The target was a helix-turn-helix transcriptional regulator from Paludisphaera: MSCDGVEMGDSESHSAEWNELKREVSRRVREIRLELYGEHGGPMLASAIDVPYRNWVRYESGATMPGPALLRFLEVTGANPNWLLTGDGPRFSGQADQD

The starting binder was an antibody Fv: VH: DVQLQESGPSLVKPSQTLSLTCSVTGDSISDLIWSWIRKFPGNRLEYMGYVAYDGNAGYNPSLKSRISITRDTSKNQYYLDLNSVTTEDTATYYCANEDEEYWGQGTLVTVSA VL: DIVLTQSPATLSVTPGNSVSLSCRASQSVNDELHWYQQKSHESPRLLIKAASQLVSGIPSRFSGSGSGTDFTLSINSVETEDFGMYFCQQDDRWPVTFGGGTKLEIK

Predicted complex (target, then binder):
């Protein structure tokens, strides 16, 4: 079968896909916060990872966590990096797959 | 770039609900957070709360059971509802983008019998 | 809530002179202190973010300094368009809070 050489999308379609990926990661970040700290626990988690509250709200709202904040978040929460970034696997590191 | 415009009534009676609309142009409200802030007579500012990209909102504890902030991404608008107002809610109300670099022009709402 | 105390309440200055405005926080807000200007009948305008970062488009005569609890907005060689209200804001701790303001007026 010949390779058609089909090019995917235009630059606007690529930008929309990037934004959707950022939103998916932010949603999972909020899932971890809700699990560990509850509906009103955003300020407590932000304090635990040493980030300003408004930056924390941004990270739950489509903004990308800077590397230092992400590393601290993973350390403090035990969230599984693969799940956080891709949606695959268990939500927490060291957690066996749950049925 | 980004423009925000508040709209709604300028006079509300005590015990009623104050309802305002923020119309946004030059950016989409389906990303980031979007805020309401008010300025009382005497120049005191109060951050009221925000609504996020997925419709979740955060509220100043001083207002918690009285305030609701919602959005309609198809209209690129977000809304403030403040229940059970009193004369102490008389203020100029502003909408603002996620880092408060852009503010609406403000709308004065008077609560009076 | 974090209380931000601005001083003085009113500052009278002759254009061309320099001034400093103070904002003190009731507990540390790290560097998450922002400065706004509001002229009569206008919306607030962000001048300085994160204590010392000048916002694009703001004249370089504005500068900010401080961290923790003690913050200063400085205006070198005040111009006539600088008169108005100045507010500090913190967003390190929920809820976001503002200072009571300093009125900068012509002497």
């Amino acid at each position: 079968m010949s390779c058609d050489g089909v090019e995917m999308g235009d630059s606007e379609s690529h930008s929309a896909e990037w934004n959707e990926l950022k939103r998916e990661v932010s949603r999972r970040v909020r899932e971890i916060r809700l699990e560990l700290y509850g509906e009103h626990g955003g300020p407590m988690l932000a304090s635990a990872i040493d980030v300003p509250y408004r930056n924390w709200v941004r990270y739950e709202s489509g903004a990308t966590m800077p590397g230092p904040a992400l590393l601290r978040f993973l350390e403090v929460t035990g969230a599984n990096p693969n799940w956080l970034l891709t949606g695959d696997g268990p939500r927490f590191s060291g957690q066996a797959d749950q049925d | 770039d980004v423009q925000l415009q508040e709209s709604g009534p300028s006079l509300v009676k005590p015990s009623q609900t104050l309802s305002l609309t923020c119309s946004v142009t030059g950016d989409s409200i389906s990303d980031l957070i979007w805020s309401w802030i008010r300025k009382f007579p005497g120049n005191r500012l109060e951050y009221m709360g925000y609504v996020a990209y997925d419709g979740n909102a955060g509220y100043n504890p001083s207002l918690k059971s009285r305030i609701s902030i919602t959005r309609d991404t198809s209209k690129n608008q977000y809304y403030l509802d403040l229940n059970s107002v009193t004369t102490e809610d008389t203020a100029t109300y502003y909408c603002a983008n996620e880092d408060e670099e852009y503010w609406g022009q403000g709308t004065l709402v008077t609560v009076s019998a | 809530d974090i209380v931000l105390t601005q001083s003085p309440a009113t500052l009278s200055v002759t254009p061309g002179n320099s001034v400093s405005l103070s904002c003190r926080a009731s507990q540390s807000v790290n560097d998450e202190l922002h400065w706004y200007q509001q002229k009569s009948h206008e919306s607030p305008r962000l001048l300085i973010k994160a204590a010392s970062q000048l916002v694009s488009g703001i004249p370089s005569r504005f500068s900010g300094s401080g961290s923790g609890t003690d913050f200063t907005l400085s205006i070198n060689s005040v111009e006539t368009e600088d008169f108005g209200m100045y507010f500090c804001q913190q967003d390190d701790r929920w809820p976001v809070t503002f200072g009571g303001g300093t009125k900068l007026e012509i002497k």

The site comprised target Arg30, Pro43, Ser47, Tyr53, Arg54, Val57, Arg58, Glu60 and Ser61 in helices, and Pro52, Gly62 and Ala63 in loops. Numbering runs sequentially along each chain, and binder residues are marked heavy or light. All structures and outcomes were computed rather than measured. Each variant was compared with the best design so far, termed the parent sequence.

With phenylalanine in place of both heavy Ala52 and heavy Asp54, in CDR-H2, predicted affinity fell. Neither this variant nor the starting design could be placed reliably on the target, so no contact explained the result.

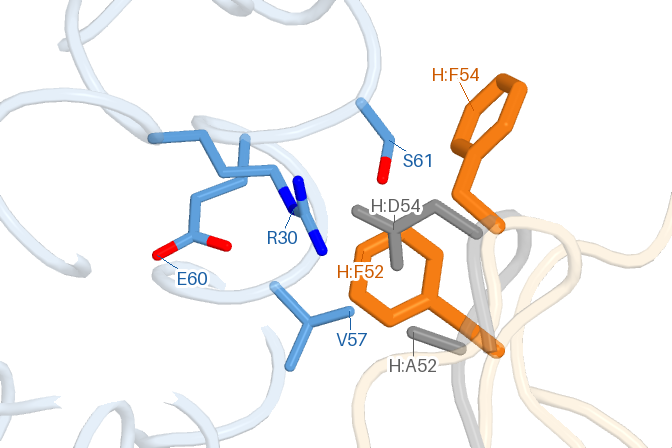
Phenylalanines at heavy 52 and 54 near target Arg30, Val57, Glu60 and Ser61, with old side chains overlaid in gray, new ones orange and target residues blue. Here and below, any dashes link polar atoms that lie close in one sampled model; the text goes by what most predictions agree on, which may be fewer bonds.

Aspartate in place of heavy Leu32 and valine in place of heavy Ile33, in CDR-H1, gave a poorer predicted binder. The binding mode again remained uncertain, as did the cause.

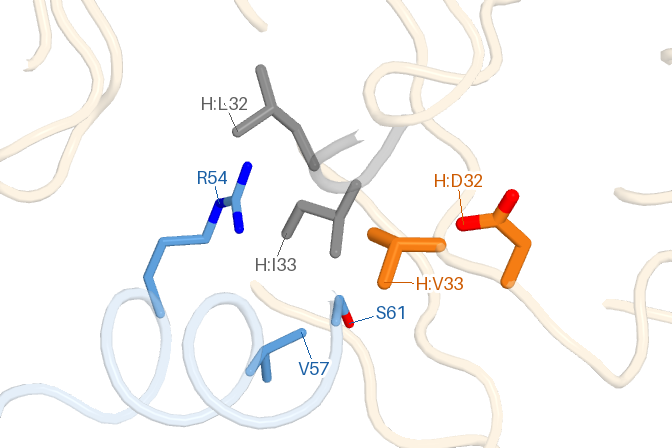
Heavy Asp32 and Val33 with target Arg54, Val57 and Ser61.

Tryptophan in place of light Val96, in CDR-L3, was computed to be favorable and was carried forward. A defined binding mode emerged, with the indole against target Tyr53 and Arg54. Its broad ring probably offered these aromatic and cationic side chains a surface that valine was too small to supply.

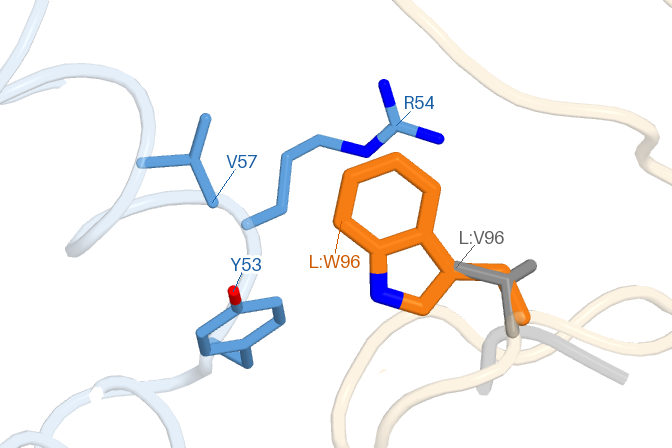
Light Trp96 with target Tyr53, Arg54 and Val57.

With glutamate in place of heavy Leu32 and proline in place of light Asp91, predicted binding was weaker. The leucine had touched target Ala63 and shared a backbone hydrogen bond with target Ser61. The CDR-L3 aspartate had held target Arg54 through packing, a backbone hydrogen bond and a salt bridge. The variant had no dependable placement, possibly because proline could not pair with the arginine's charge.

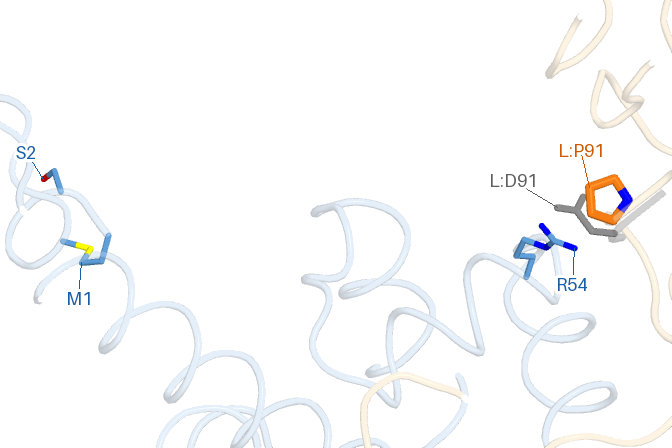
Light Pro91 with target Met1, Ser2 and Arg54.

Glutamine in place of heavy Tyr50, in CDR-H2, made predicted affinity fall sharply. The tyrosine had rested on target Val57, and without it the complex became ill defined. A flexible polar amide was presumably a poor replacement for a ring at this hydrophobic spot.

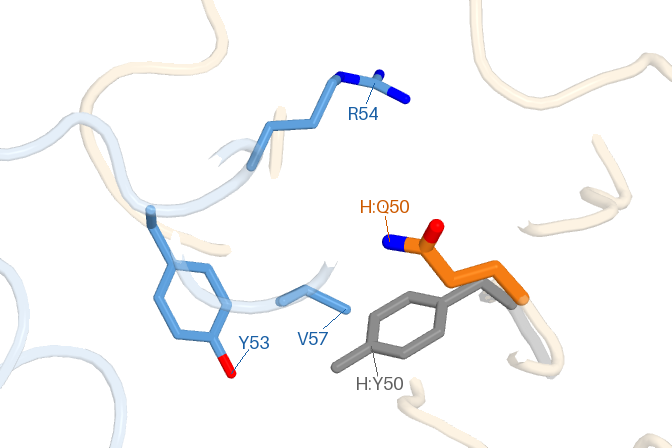
Heavy Gln50, superimposed on the earlier complex, with target Tyr53, Arg54 and Val57.

The variant with aspartate in place of light Glu32 and lysine in place of light Asp91 was expected to be a weaker binder. In the parent sequence, the CDR-L1 glutamate had met target Pro52, and light Asp91 had paired with target Arg54. No clear binding mode remained. Repulsion between lysine and arginine was plausible, although the substitutions were not separated.

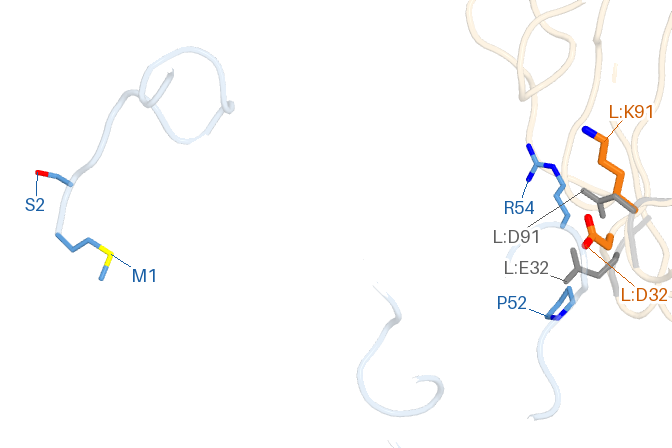
Light Asp32 and Lys91 with target Met1, Ser2, Pro52 and Arg54.

Isoleucine in place of heavy Leu32 left predicted affinity essentially unchanged and was not retained. It lay against target Ser61, whereas leucine had hydrogen-bonded there through its backbone and touched target Ala63. Heavy Asp99 gained a salt bridge to target Arg58 while light Asp91 lost its backbone bond to target Arg54, changes that may have cancelled.

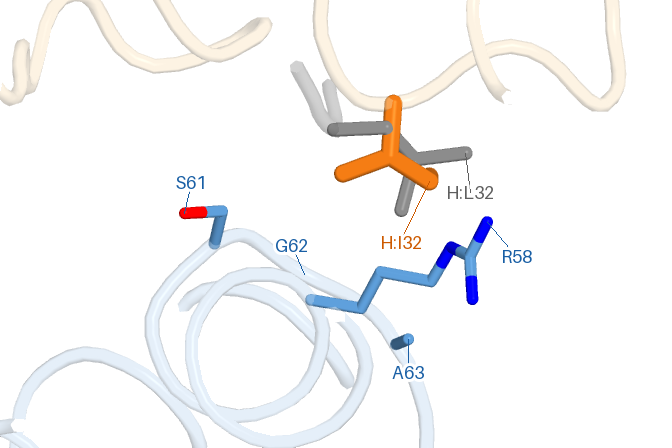
Heavy Ile32 with target Arg58, Ser61, Gly62 and Ala63.

Methionine in place of heavy Tyr53, together with tyrosine in place of light Glu32, gave a far better predicted binder, which became the parent sequence. Heavy Tyr53 had contacted target Arg23 and Ser61; the flexible methionine lay against target Arg58 and Ser61. Light Tyr32 kept the contact with target Pro52, perhaps improving it, since aromatic rings stack well on proline.

The binder also shifted. Heavy Tyr50 now pressed against target Tyr53, and heavy Asp54 took over the backbone bond to target Ser61 from heavy Leu32, while heavy Asp31 lost a salt bridge to target Arg23. Neither substitution could be credited alone.

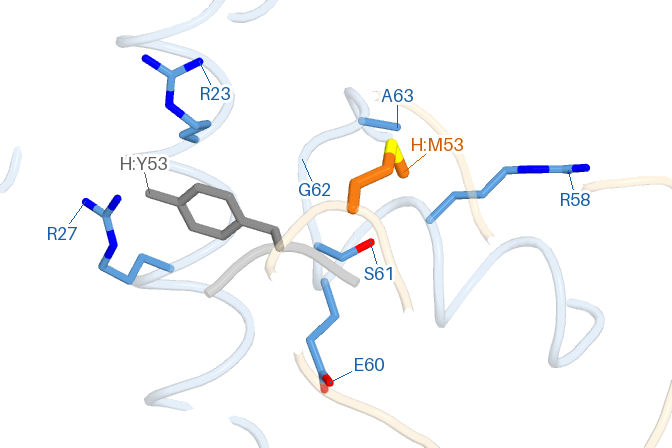
Heavy Met53 with target residues including Arg23, Arg58, Ser61 and Gly62.

Phenylalanine in place of light Tyr32, with glycine in place of light Asp92, was computed to be unfavorable. The ring still met target Pro52, and the glycine preserved a backbone hydrogen bond to target Tyr53, so the contacts did not account for the decline.

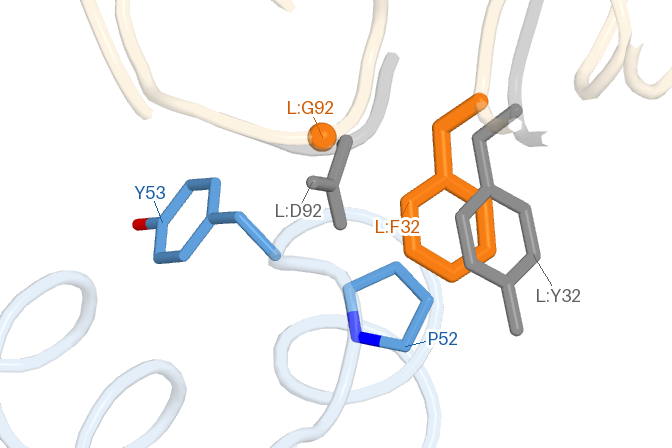
Light Phe32 and Gly92 with target Pro52 and Tyr53.

With tryptophan in place of heavy Tyr50 and valine in place of light Asp91, predicted binding was much weaker. The tyrosine had hydrogen-bonded to target Tyr53 and packed against it and target Val57, but tryptophan found no lasting contact. Valine gave up the salt bridge to target Arg54 and only grazed target Tyr53. The binder moved, detaching heavy Met53 from target Arg58 and Ser61. Added bulk and lost charge could both have contributed.

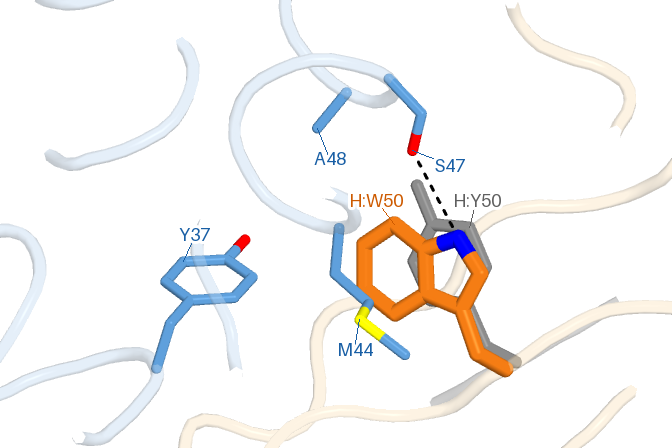
Heavy Trp50, with the earlier binder overlaid, near target Tyr37, Met44, Ser47 and Ala48.

Arginine in place of light Tyr32 and isoleucine in place of light Asp91 produced a far poorer predicted binder. The ring on target Pro52 and the carboxylate on target Arg54 were removed, and the complex could not be modelled confidently. A more positive surface probably suited this arginine-rich site badly.

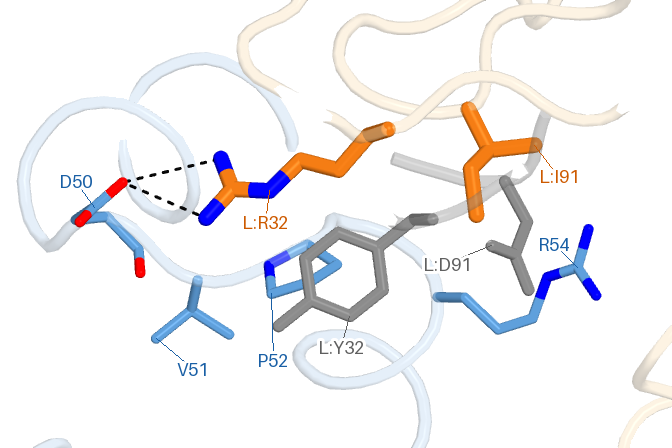
Light Arg32 and Ile91 with target Asp50, Val51, Pro52 and Arg54.

Tyrosine in place of heavy Glu98, in CDR-H3, with asparagine in place of light Arg93, was computed to be about neutral, and the parent sequence stood. The tyrosine traded a salt bridge to target Arg58 for added packing on target Arg54 and Val57 and another hydrogen bond to target Arg54. Light Arg93 had only brushed target Ser47 and Tyr53, and asparagine made no steady contact. Backbone bonds to target Ser61 and Tyr53 were lost elsewhere, perhaps offsetting the gains.

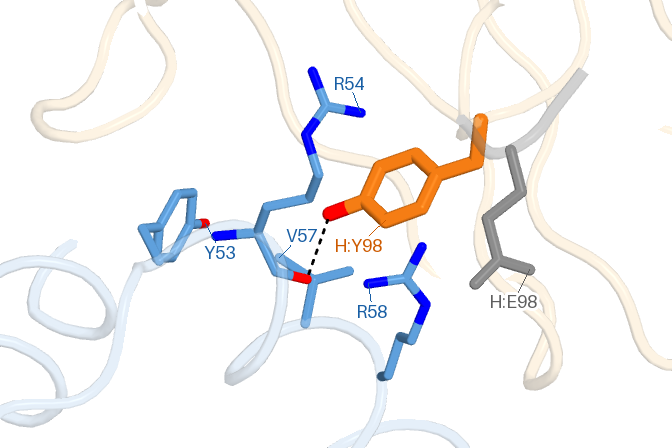
Heavy Tyr98 with target Tyr53, Arg54, Val57 and Arg58.

With glutamate in place of heavy Asp99 and leucine in place of light Asp92, predicted affinity rose, and both were kept. The longer acid retained the salt bridge to target Arg58 and also reached target Arg54. Leucine preserved the backbone bond to target Tyr53 and added nonpolar contact with target Pro52. Together, these gains apparently outweighed the loss of a backbone hydrogen bond from heavy Glu98 to target Arg54.

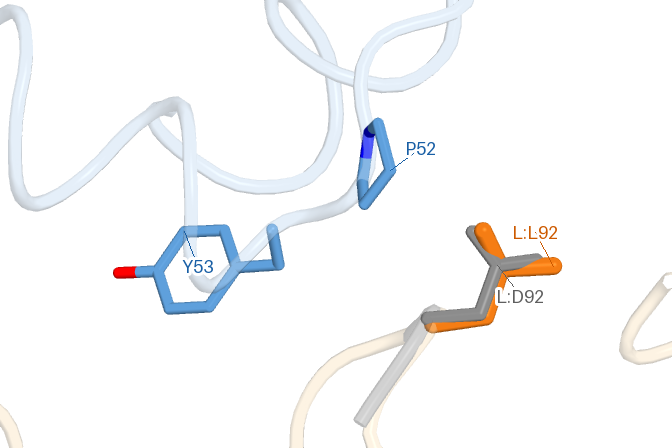
Light Leu92 with target Pro52 and Tyr53.

The variant carrying glutamine in place of heavy Ile33 and leucine in place of light Trp94 was expected to be a much weaker binder. The isoleucine had covered target Val57, and the tryptophan target Pro43 and Tyr53. Placement became uncertain, suggesting that at least one of these hydrophobic contacts helped seat the binder.

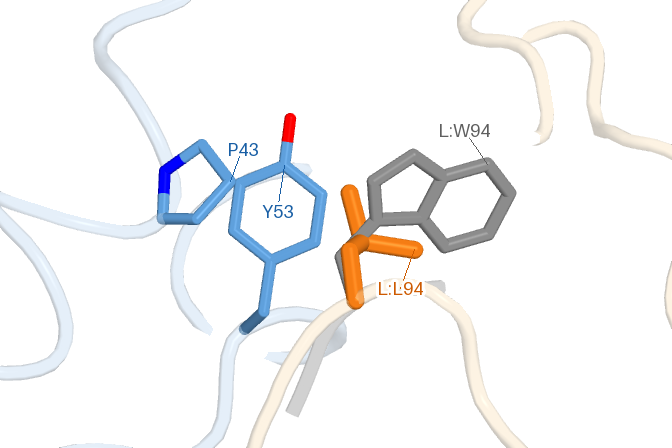
Light Leu94 with target Pro43 and Tyr53.

Valine in place of heavy Tyr50 was computed to be strongly unfavorable. It kept neither the hydrogen bond to target Tyr53 nor the packing on target Tyr53 and Val57. Heavy Ile33 gained contact with target Arg58, but heavy Asp54 lost its backbone bond to target Ser61. Hydrophobicity without tyrosine's shape and hydroxyl seemed insufficient.

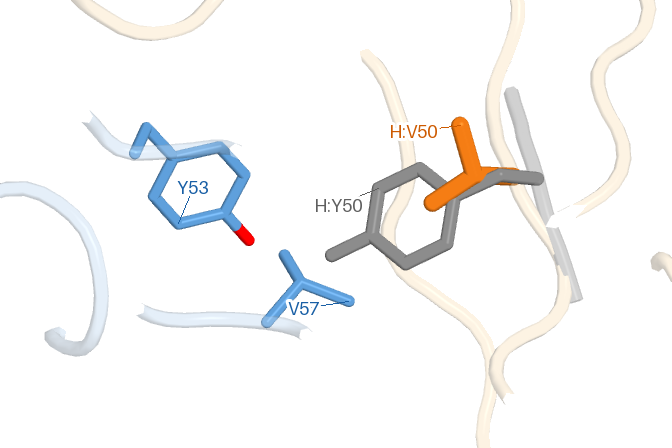
Heavy Val50 with target Tyr53 and Val57.

With glutamine in place of heavy Ala52 and tryptophan in place of heavy Glu100, predicted affinity fell steeply. Alanine had scarcely reached target Val57 and Ser61, whereas glutamine hydrogen-bonded to the serine. Tryptophan lay against target Arg54 but sacrificed the salt bridge. CDR-H1 regained bonds to target Arg23 and Ser61, while heavy Tyr50 and Met53 lost some packing. Crowding in CDR-H2, the missing charge or both may have been responsible.

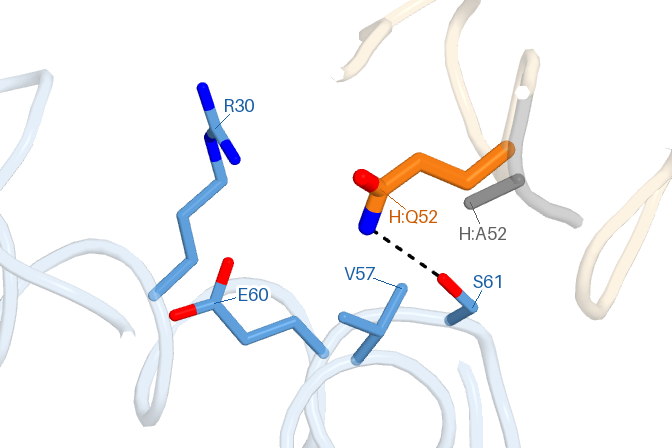
Heavy Gln52 with target Arg30, Val57, Glu60 and Ser61.

Glutamate in place of heavy Asp54 and valine in place of light Tyr32 made predicted binding weaker. The glutamate left target Ser61 for a salt bridge to target Arg27, and valine still touched target Pro52. CDR-H1 again engaged target Arg23 and Ser61, while packing was lost between heavy Tyr50 and target Tyr53, and between heavy Met53 and target Arg58 and Gly62. New peripheral salt bridges apparently did not compensate.

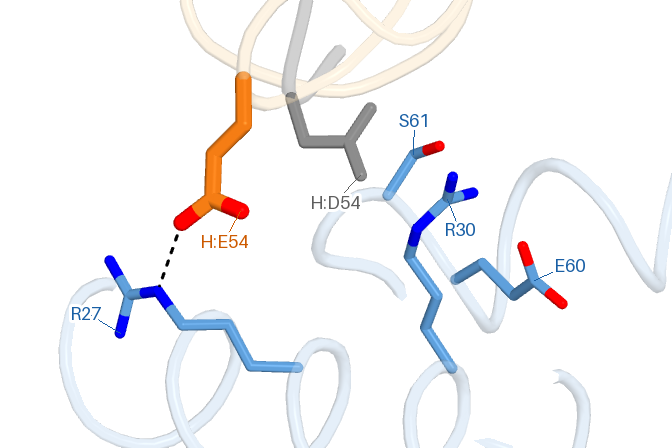
Heavy Glu54 with target Arg27, Arg30, Glu60 and Ser61.

The best design combined heavy Met53 and Glu99 with light Tyr32, Leu92 and Trp96. It had a confidently modelled interface and was a far better predicted binder than the start. Its sequence was: VH: DVQLQESGPSLVKPSQTLSLTCSVTGDSISDLIWSWIRKFPGNRLEYMGYVAMDGNAGYNPSLKSRISITRDTSKNQYYLDLNSVTTEDTATYYCANEEEEYWGQGTLVTVSA VL: DIVLTQSPATLSVTPGNSVSLSCRASQSVNDYLHWYQQKSHESPRLLIKAASQLVSGIPSRFSGSGSGTDFTLSINSVETEDFGMYFCQQDLRWPWTFGGGTKLEIK

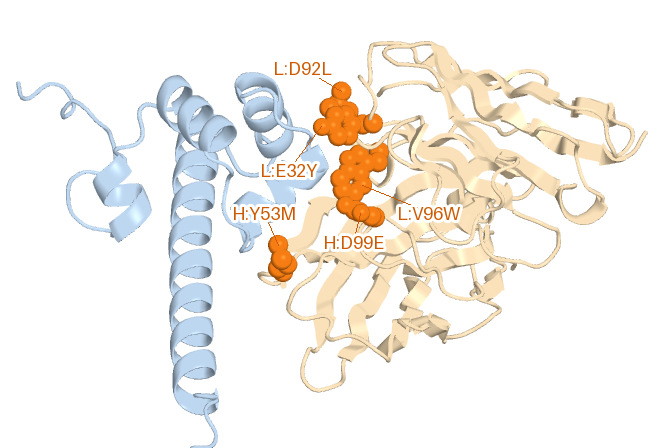
The final complex, with the target pale blue, the binder pale orange and side chains that differ from the start as orange spheres.

Overall, the predictions favored aromatic and nonpolar packing flanked by acids. Light Trp96, against target Tyr53 and Arg54, was the only gain isolated by a single substitution. Heavy Tyr50, on target Tyr53 and Val57, tolerated neither glutamine nor valine. Paired substitutions supported, less directly, heavy Ile33 on target Val57, light Trp94 on target Pro43 and Tyr53, light Tyr32 and Leu92 around target Pro52, and heavy Met53 and Asp54 at target Ser61.

Light Asp91 and heavy Glu100 paired with target Arg54, and heavy Glu98 and Glu99 with target Arg58, although a variant with tyrosine at heavy 98 fared about as well as its parent sequence. The predictions argued against removing the acids facing target Arg54, adding positive charge nearby, shrinking the central aromatics, or enlarging heavy 50, 52 and 54, and they preferred intact central packing to extra salt bridges at the rim.